The surface that the binder covered on its target, the UPF0319 protein VV0948 from Vibrio vulnificus, combined several β-strands and adjoining loops with helices near the C terminus. The binder was a three-helix miniprotein of 63 residues. All structures and binding outcomes described here were computed, and none was checked by experiment.

Target sequence: ANLTLQKEITPQIVNGEGVTLQEVHNGNRIELKPGHNQIAVTIGQIVFEDGKRRKFDSQPLLLEFVAKPEQALTLEYGKFRTIDDAKKFENNPTVHLTDAQGNPVAFTMVQLYKGGLQGFRDYEREVADYNAQKAQKADSAPLVNHDPKAMDLKTAFKEMTRQEQQAFMQWAMQNLK

Starting binder sequence: SLRSYLQRLAKLSKEEQEEKLLEIAIAFVERAQKMGVSNQEASRIGAGAREEFREELAKILAQ

Backbone model:
């Protein structure tokens, strides 16, 4: 599988490892493994503030998705012009992952934030820390708690009927806010 | 049942377990999108569901 990235999108981490310039083909294509992929990207573009050109650099966006063998994927976003648009993007980042036919490919995404007064970023460490934190998170104490109906609604999604899937999604939207 | 499914997952390698958890997240994202939920909300729902299933799997593994 491979991923073609819009020019403003820079791959920083692919499956836990930093991306070298030699691994980026034609300046905008990277290799992916079949199955689970985790990538961290940043977006950099010029924006305008009071008629002056400014460089906008996004926080890292950590995407996870499943790639089919030999699948060609494209990652894009809507470019914007002004510093105010850049602030809107930071508050609600939006990207589009599509296959070779232009169909959307589902993914999860989180935005990573560095803490403290770092003058530079260590994206490999930030991704590793994120993954470790998810494995150790204690505040995931059961949303299921002791409600038997909630447990039944948590049956594995792919093994549910369509009606059960709808019921579980309604529960999830109410409880995972 | 959810427990039976999780017990089968518990017998897989850690890498295979994470792959299955991502598949669950992706299924939730796809379903949320079909219900008209925004891409950002769908992604959050999928990530949340994955974490819930991971936590339940961890309870099985600790037995």
């Amino acid at each position: 599988a491979n991923l073609t990235l819009q020019k403003e999108i820079t791959p920083q981490i692919v499956n836990g490892e930093g991306v070298t310039l030699q691994e980026v083909h034609n300046g905008n294509r990277i290799e992916l493994k079949p199955g689970h992929n985790q990538i961290a990207v940043t977006i950099g573009q010029i924006v305008f503030e009071d008629g002056k050109r400014r460089k906008f650099d996004s926080q890292p966006l950590l995407l996870e998705f499943v790639a089919k063998p030999e699948q060609a994927l494209t990652l894009e976003y809507g470019k914007f012009r002004t510093i105010d648009d850049a602030k809107k993007f930071e508050n609600n980042p939006t990207v589009h992952l599509t296959d070779a036919q232009g169909n959307p490919v589902a993914f999860t995404m989180v935005q990573l934030y560095k803490g403290g007064l770092q003058g530079f970023r260590d994206y490999e460490r930030e991704v590793a820390d994120y993954n470790a934190q998810k494995a150790q998170k204690a505040d995931s104490a059961p949303l299921v708690n002791h409600d038997p109906k909630a447990m039944d609604l948590k049956t594995a999604f792919k093994e549910m009927t369509r009606q059960e899937q709808q019921a579980f999604m309604q529960w999830a939207m109410q409880n995972l806010k | 049942s959810l427990r039976s499914y999780l017990q089968r997952l518990a017998k897989l390698s850690k890498e295979e377990q994470e792959e299955k958890l991502l598949e669950i997240a992706i299924a939730f994202v796809e379903r949320a999108q079909k219900m008209g939920v925004s891409n950002q909300e769908a992604s959050r729902i999928g990530a949340g569901a994955r974490e819930e299933f991971r936590e339940e799997l961890a309870k099985i593994l600790a037995q």

Each trial edited the working design, meaning the best design up to that point, and was compared with it. The starting binder held this role first. It had no reliable placement on the target, so its residues could not be assigned contacts.

Trial 1 combined Leu2→Glu in the binder's first helix with Val29→Ile in its second. Relative to the working design, predicted binding stayed equally poor. Neither new residue had a dependable position on the target, and the edits were dropped.

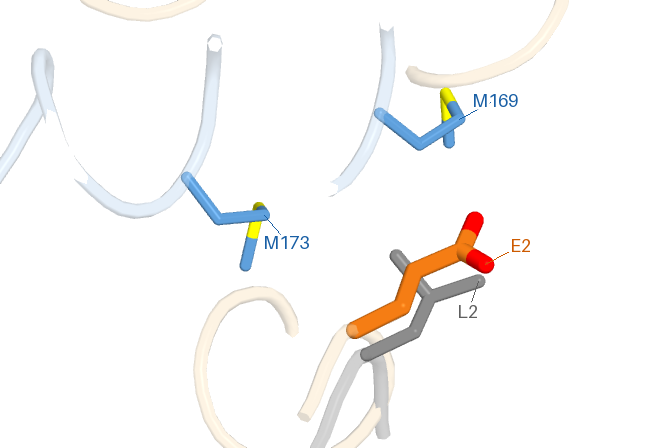
Binder edit Leu2→Glu near target Met169 and Met173, with the earlier binder overlaid on the new pose, the old side chain in gray, the new one in orange and target residues in blue. Only one of the repeated predictions is pictured each time, with dashes for its possible hydrogen bonds; the discussion ignores those that don't recur across predictions.

Trial 2 paired Glu23→Asp in helix 2 with Phe53→Glu in helix 3. The binder bearing these edits was predicted to hold the target as weakly as the working design. Shortening one acid and exchanging an aromatic ring for another acid left the pose unresolved, and neither edit was kept.

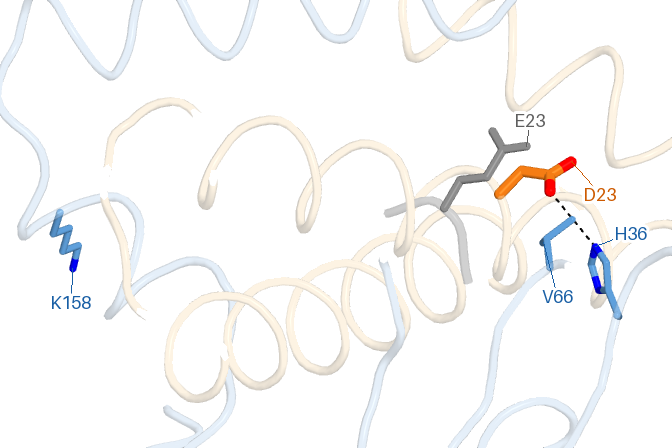
Binder edit Glu23→Asp with target His36, Val66 and Lys158.

Trial 3 made a single edit in helix 3, Glu52→Trp. The computed verdict was an equivalent, still poor binder. Tryptophan can bury a large surface, but it gave no defined interface here and was set aside.

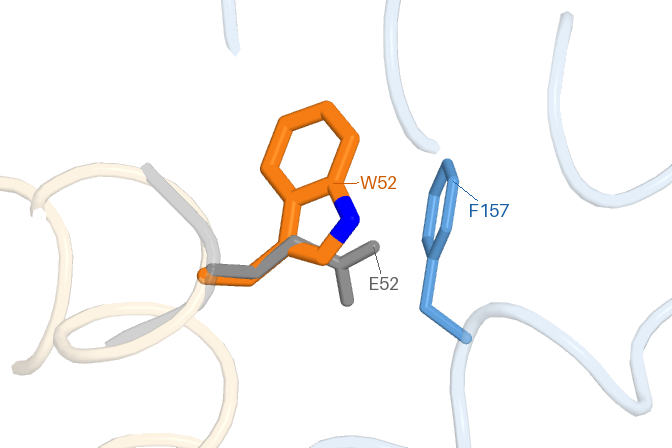
Binder edit Glu52→Trp near target Phe157, with the earlier binder overlaid on the new pose.

Trial 4 removed two negative charges through Glu30→Ala in helix 2 and Glu52→Tyr in helix 3. Modelled binding remained as poor as that of the working design. The placement was still uncertain, and both glutamates were retained.

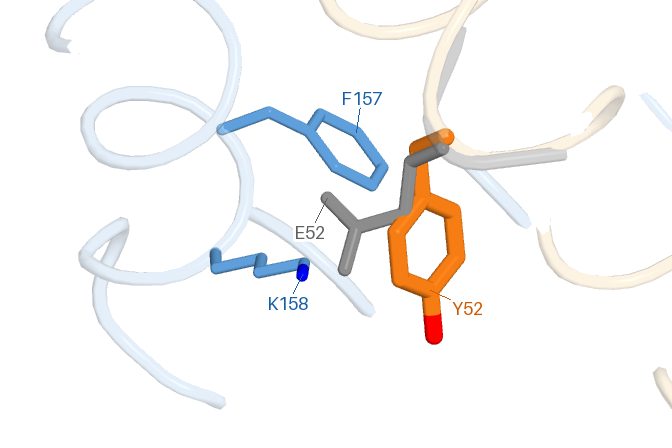
Binder edit Glu52→Tyr near target Phe157 and Lys158, with the earlier binder superimposed.

Trial 5 joined Glu52→Tyr to two hydrophobic exchanges, Phe28→Met in helix 2 and Ile45→Val in helix 3. This variant was expected to stick no better and no worse than the working design. No trustworthy contacts emerged, and the edits were discarded.

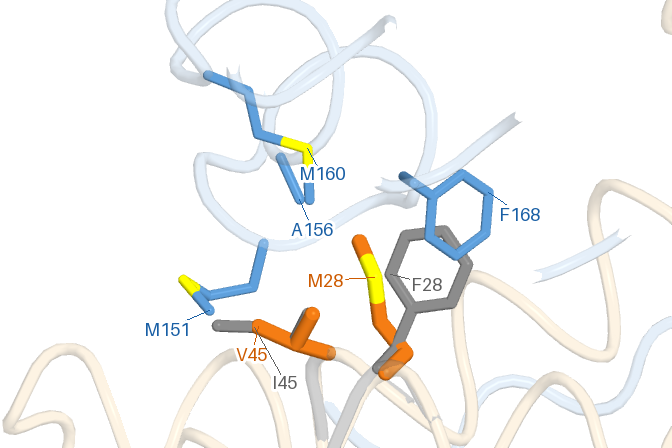
Binder edits Phe28→Met and Ile45→Val with target Met151, Ala156, Met160 and Phe168, the earlier binder overlaid on the new pose.

Trial 6 introduced two smaller side chains, Leu2→Ala in helix 1 and Glu55→Ser in helix 3. The prediction was an equally poor binder. It did not settle into a clear pose, and the working design stood.

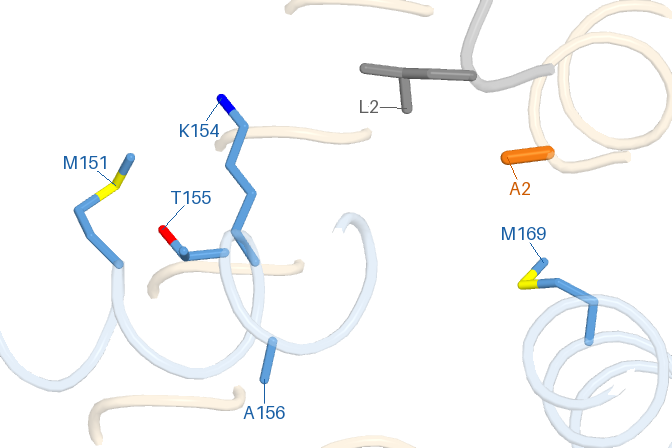
Binder edit Leu2→Ala with target Met151, Lys154, Thr155, Ala156 and Met169.

Trial 7 combined Glu52→Tyr with the charge reversal Lys59→Glu, both in helix 3. Against the working design, computed binding was unchanged. The pose remained doubtful and neither edit advanced. An aromatic ring at binder position 52 had thus been insufficient in every combination tried.

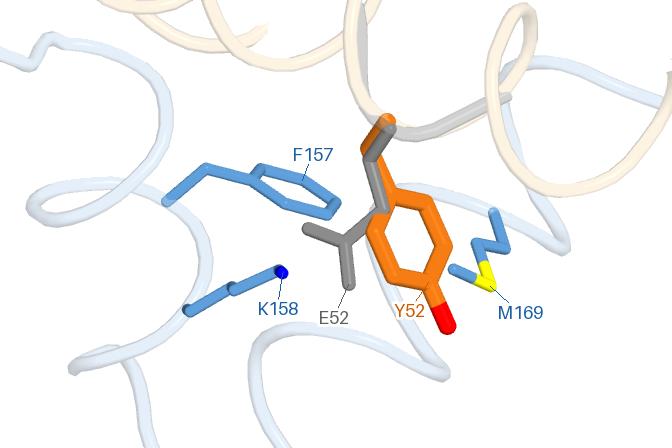
Binder edit Glu52→Tyr near target Phe157, Lys158 and Met169, with the earlier binder superimposed.

Trial 8 made Arg31→Glu in helix 2 and Glu52→Gln in helix 3. The binder carrying them was predicted to attach as poorly as the working design. There was no reliable interface to interpret, and the starting sequence remained in place.

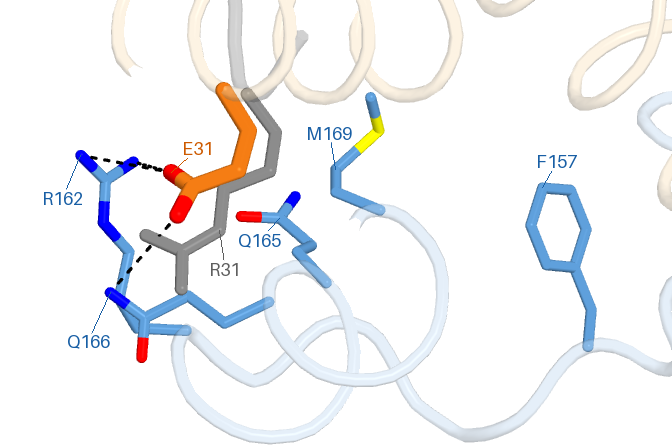
Binder edit Arg31→Glu with target Phe157, Arg162, Gln165, Gln166 and Met169.

Trial 9 introduced two amides, Arg31→Gln in helix 2 and Ala47→Asn in helix 3. The computed verdict was a greatly improved binder, and it became the working design. Binder Asn47 lay against Thr108 in a target strand, whereas Gln31 only grazed target Gln170. Asparagine reaches further than alanine and is polar, which may have suited a threonine neighbour, but this trial alone could not separate the two edits.

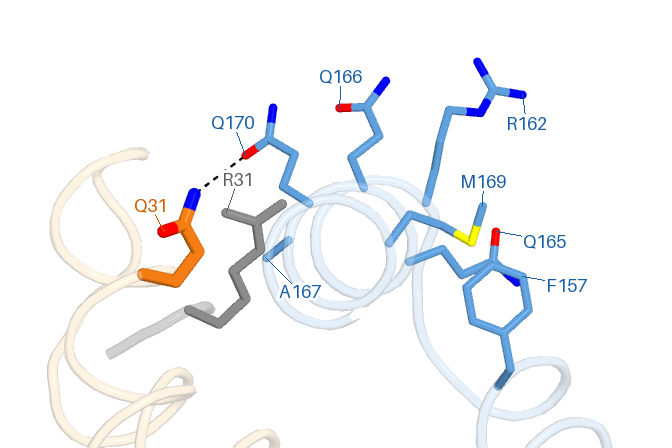
Binder edit Arg31→Gln with target residues including Gln166, Ala167, Met169 and Gln170.

Trial 10 made Gln31→Arg, returning the original residue to the position that had grazed target Gln170. Relative to the working design, predicted binding improved slightly, and the edit was carried forward. Arg31 rested on target Trp171, plausibly because its long, cationic side chain suited an aromatic face. The pose also moved: binder Tyr5, Glu23 and Ile26 gained contacts with target Met173, Leu176 and Phe65, respectively, while binder Ile26 and Asn39 left target Phe107 and Asn47 left target Thr108.

This design differed from the start only by Ala47→Asn, which isolated that edit as the source of the large predicted gain. Because the gain survived the loss of packing on Thr108, the contacts did not fully explain it.

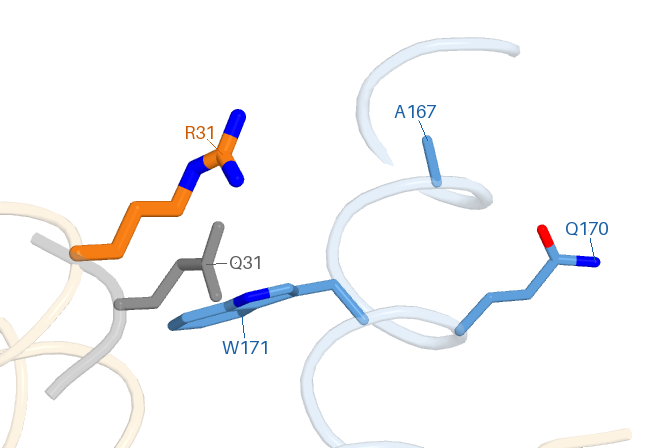
Binder edit Gln31→Arg with target Ala167, Gln170 and Trp171.

Trial 11 replaced three charged residues in helix 3 through Arg44→Val, Arg50→Ser and Glu51→Leu. Arg44 had lain against target Ala141 and Leu143, and Glu51 against target Ala135. Arg50 had formed a salt bridge with target Glu64 while sitting near the positive charge of target Lys134. The edited binder was predicted to stick less well than the working design and was dropped. In a shifted pose, Val44 met target Val144 and Leu51 met target Ala138, but Ser50 had no consistent partner. The binder's N terminus gained contacts, while its Tyr5 and Glu23 parted from target Met173 and Leu176. Loss of the salt bridge was a plausible cost, although no variant tested it alone.

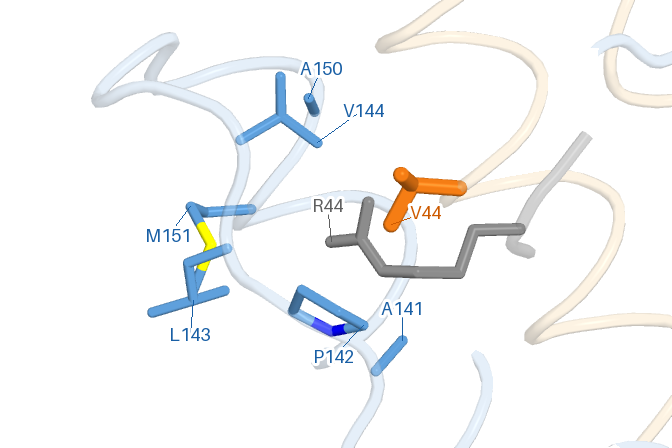
Binder edit Arg44→Val with target residues including Ala141, Pro142, Leu143 and Val144.

Trial 12 made Ile24→Ser in helix 2, where the isoleucine had touched target Leu176. The prediction was a roughly equivalent binder, and the working design was unchanged. Ser24 still touched Leu176. The pose adjusted so that binder Leu2 reached target Met169 and Met173 and Ile26 reached target Phe107, while binder Glu23 and Glu30 lost their packing on target Leu176 and Ala106. Either hydrophobic bulk mattered little at position 24, or the new contacts offset its removal.

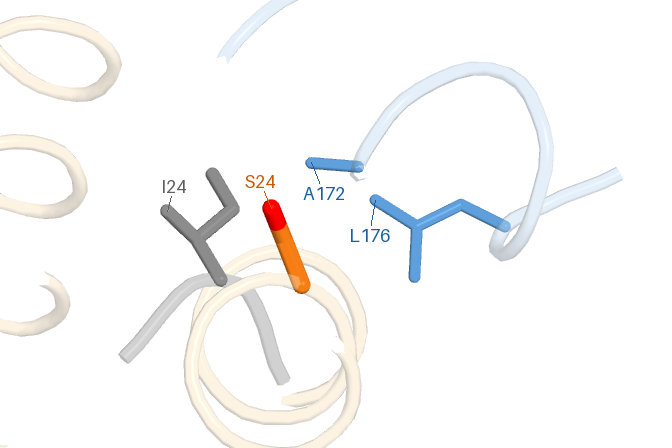
Binder edit Ile24→Ser with target Ala172 and Leu176.

Trial 13 combined Ile26→Leu in helix 2 with Asn39→Gln and Arg54→Lys in helix 3. Ile26 had contacted target Phe65 and Ala106, Asn39 had hydrogen-bonded to the target backbone at Phe107 and Met109, and Arg54 had sat near the like charge of target Lys134. Modelled binding improved over the working design, and all three edits were adopted.

Leu26 kept the earlier partners and added target Val66 and Phe107. Gln39 lay against target Thr94, Phe107 and Met109 and hydrogen-bonded to the backbone of target Val95. Lys54 made no persistent contact, and binder Ala49 gained one with target Leu153. Leucine's branching may have fitted the hydrophobic patch better, the longer amide may have reached the loop more easily, and repulsion from Lys134 may have eased. The share of each edit was unknown.

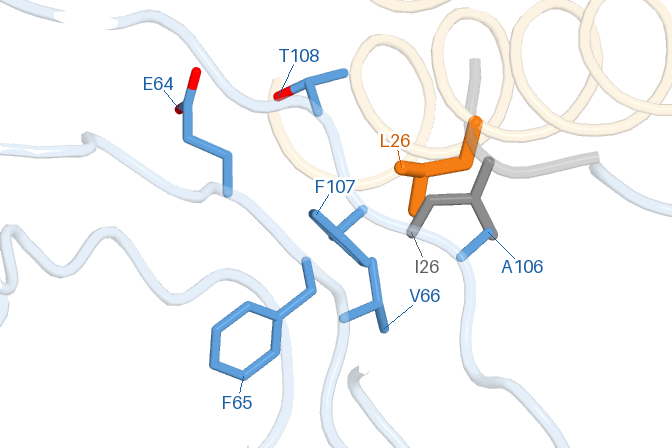
Binder edit Ile26→Leu with target Glu64, Phe65, Val66, Ala106, Phe107 and Thr108.

Trial 14 made Gln39→Glu and Gln40→Glu in helix 3. Gln39 had held the contacts just described, while Gln40 had only brushed target Asn91, Asn92, Pro93 and Gln111. The computed verdict was a severely impaired binder, and both glutamines were retained. Glu39 preserved the contact with target Thr94 and the backbone bond to Val95 but lost Phe107 and Met109, and Glu40 stayed marginal. Elsewhere, binder Lys20 lost its hydrogen bond to the backbone of target Leu176, binder Phe28 and Ala49 left target Leu153, and binder Arg8 approached the like charge of target Lys177. Adjacent carboxylates were probably costly to desolvate against this uncharged patch, though neither could be blamed individually.

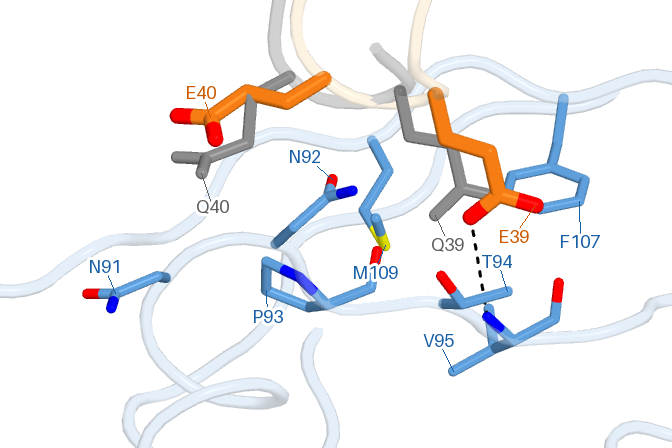
Binder edits Gln39→Glu and Gln40→Glu with target Asn91 through Val95, Phe107 and Met109.

Trial 15 paired Phe28→Val in helix 2 with Ser43→Asn in helix 3. Phe28 had rested on target Leu153 and Phe168. Ser43 had fitted against target Thr108 and Met109 and hydrogen-bonded to the Met109 backbone. The binder bearing these edits was predicted to hold the target far less well than the working design and was discarded. Val28 touched target Phe168 and Met169 but not Leu153, and Asn43 kept the packing without the hydrogen bond. The binder shifted, bringing its Leu2 to target Met151, Asp152 and Leu153 and separating its Tyr5, Lys20 and Leu22 from target Met173, Leu176 and Val66, respectively. Valine may have been too short to replace the ring, and asparagine too bulky beside the strand.

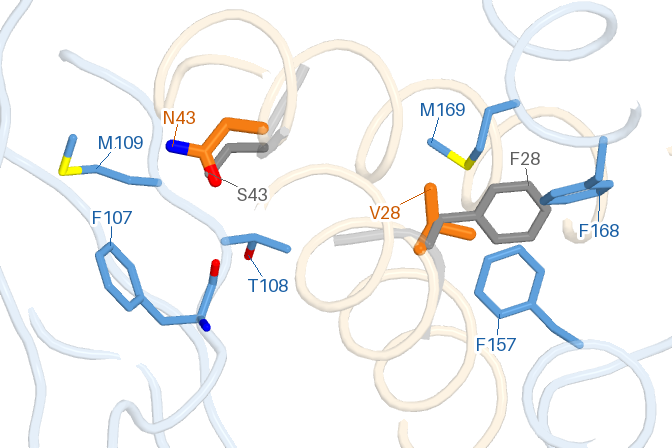
Binder edits Ser43→Asn and Phe28→Val with target residues including Thr108, Met109, Phe168 and Met169, the earlier binder overlaid on the new pose.

Trial 16 combined Ser43→Asn with Asn47→Leu, one turn along helix 3. In the working design both old residues touched target Thr108, and Ser43 also engaged target Met109. Predicted binding deteriorated, and the edits were not kept. Asn43 retained both the packing and the backbone hydrogen bond this time, and Leu47 contacted target Thr108, Val110 and Val144. The pose moved, however, and despite new contacts elsewhere, binder Tyr5 left target Met173, Lys20 lost its bond to target Leu176, and Leu22 left target Phe65. The local contacts did not explain the decline. Extra bulk against the strand may have displaced the binder, which would fit both variants containing Asn43, but that edit was never tested alone.

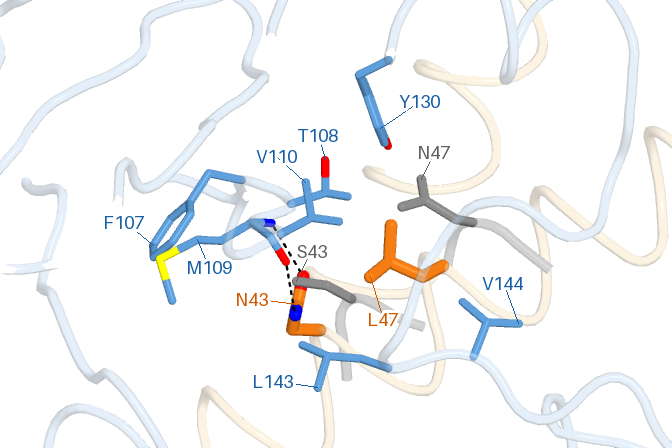
Binder edits Ser43→Asn and Asn47→Leu with target residues including Thr108, Met109, Val110 and Val144.

The best design overall came from trial 13 and differed from the start by Ile26→Leu, Asn39→Gln, Ala47→Asn and Arg54→Lys. Its predicted binding was far better than that of the starting binder, and its interface was modelled with confidence.

Final binder sequence: SLRSYLQRLAKLSKEEQEEKLLEIALAFVERAQKMGVSQQEASRIGNGAREEFKEELAKILAQ

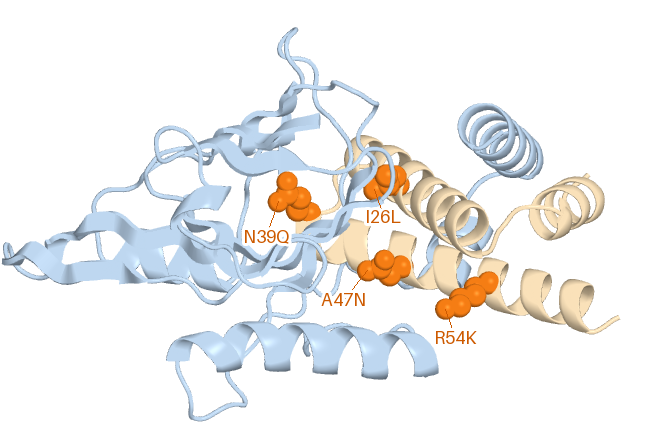
The whole final complex, with the target in pale blue, the binder in pale orange and the side chains that differ from the start as orange spheres.

On the target's strands and loops, the predictions favored neutral polar side chains from binder helix 3. Asparagine at position 47, beside target Thr108, had the clearest support, since it alone turned an unplaced binder into a far better predicted one. A small serine at 43 and a glutamine at 39 hydrogen-bonded to the target backbone at Met109 and Val95. Nearby, binder leucines at 22 and 26 covered the hydrophobic patch around target Phe65 and Val66, and arginine at 50 paired with target Glu64.

On the target's helices, the favored design placed a large hydrophobic residue, Phe28, against target Leu153 and Phe168. Binder Phe53 met target Met169, Tyr5 met target Met173 and Leu176, and Lys20 bonded to the Leu176 backbone. Arginine was slightly preferred to glutamine at binder position 31, which finally lay on target Phe168, while position 24 tolerated serine. The predictions argued against acids at binder positions 39 and 40, larger side chains at 43 and 47, a small one at 28, and stripping the charges from 44, 50 and 51, although each of these cautions rested on edits made in combination.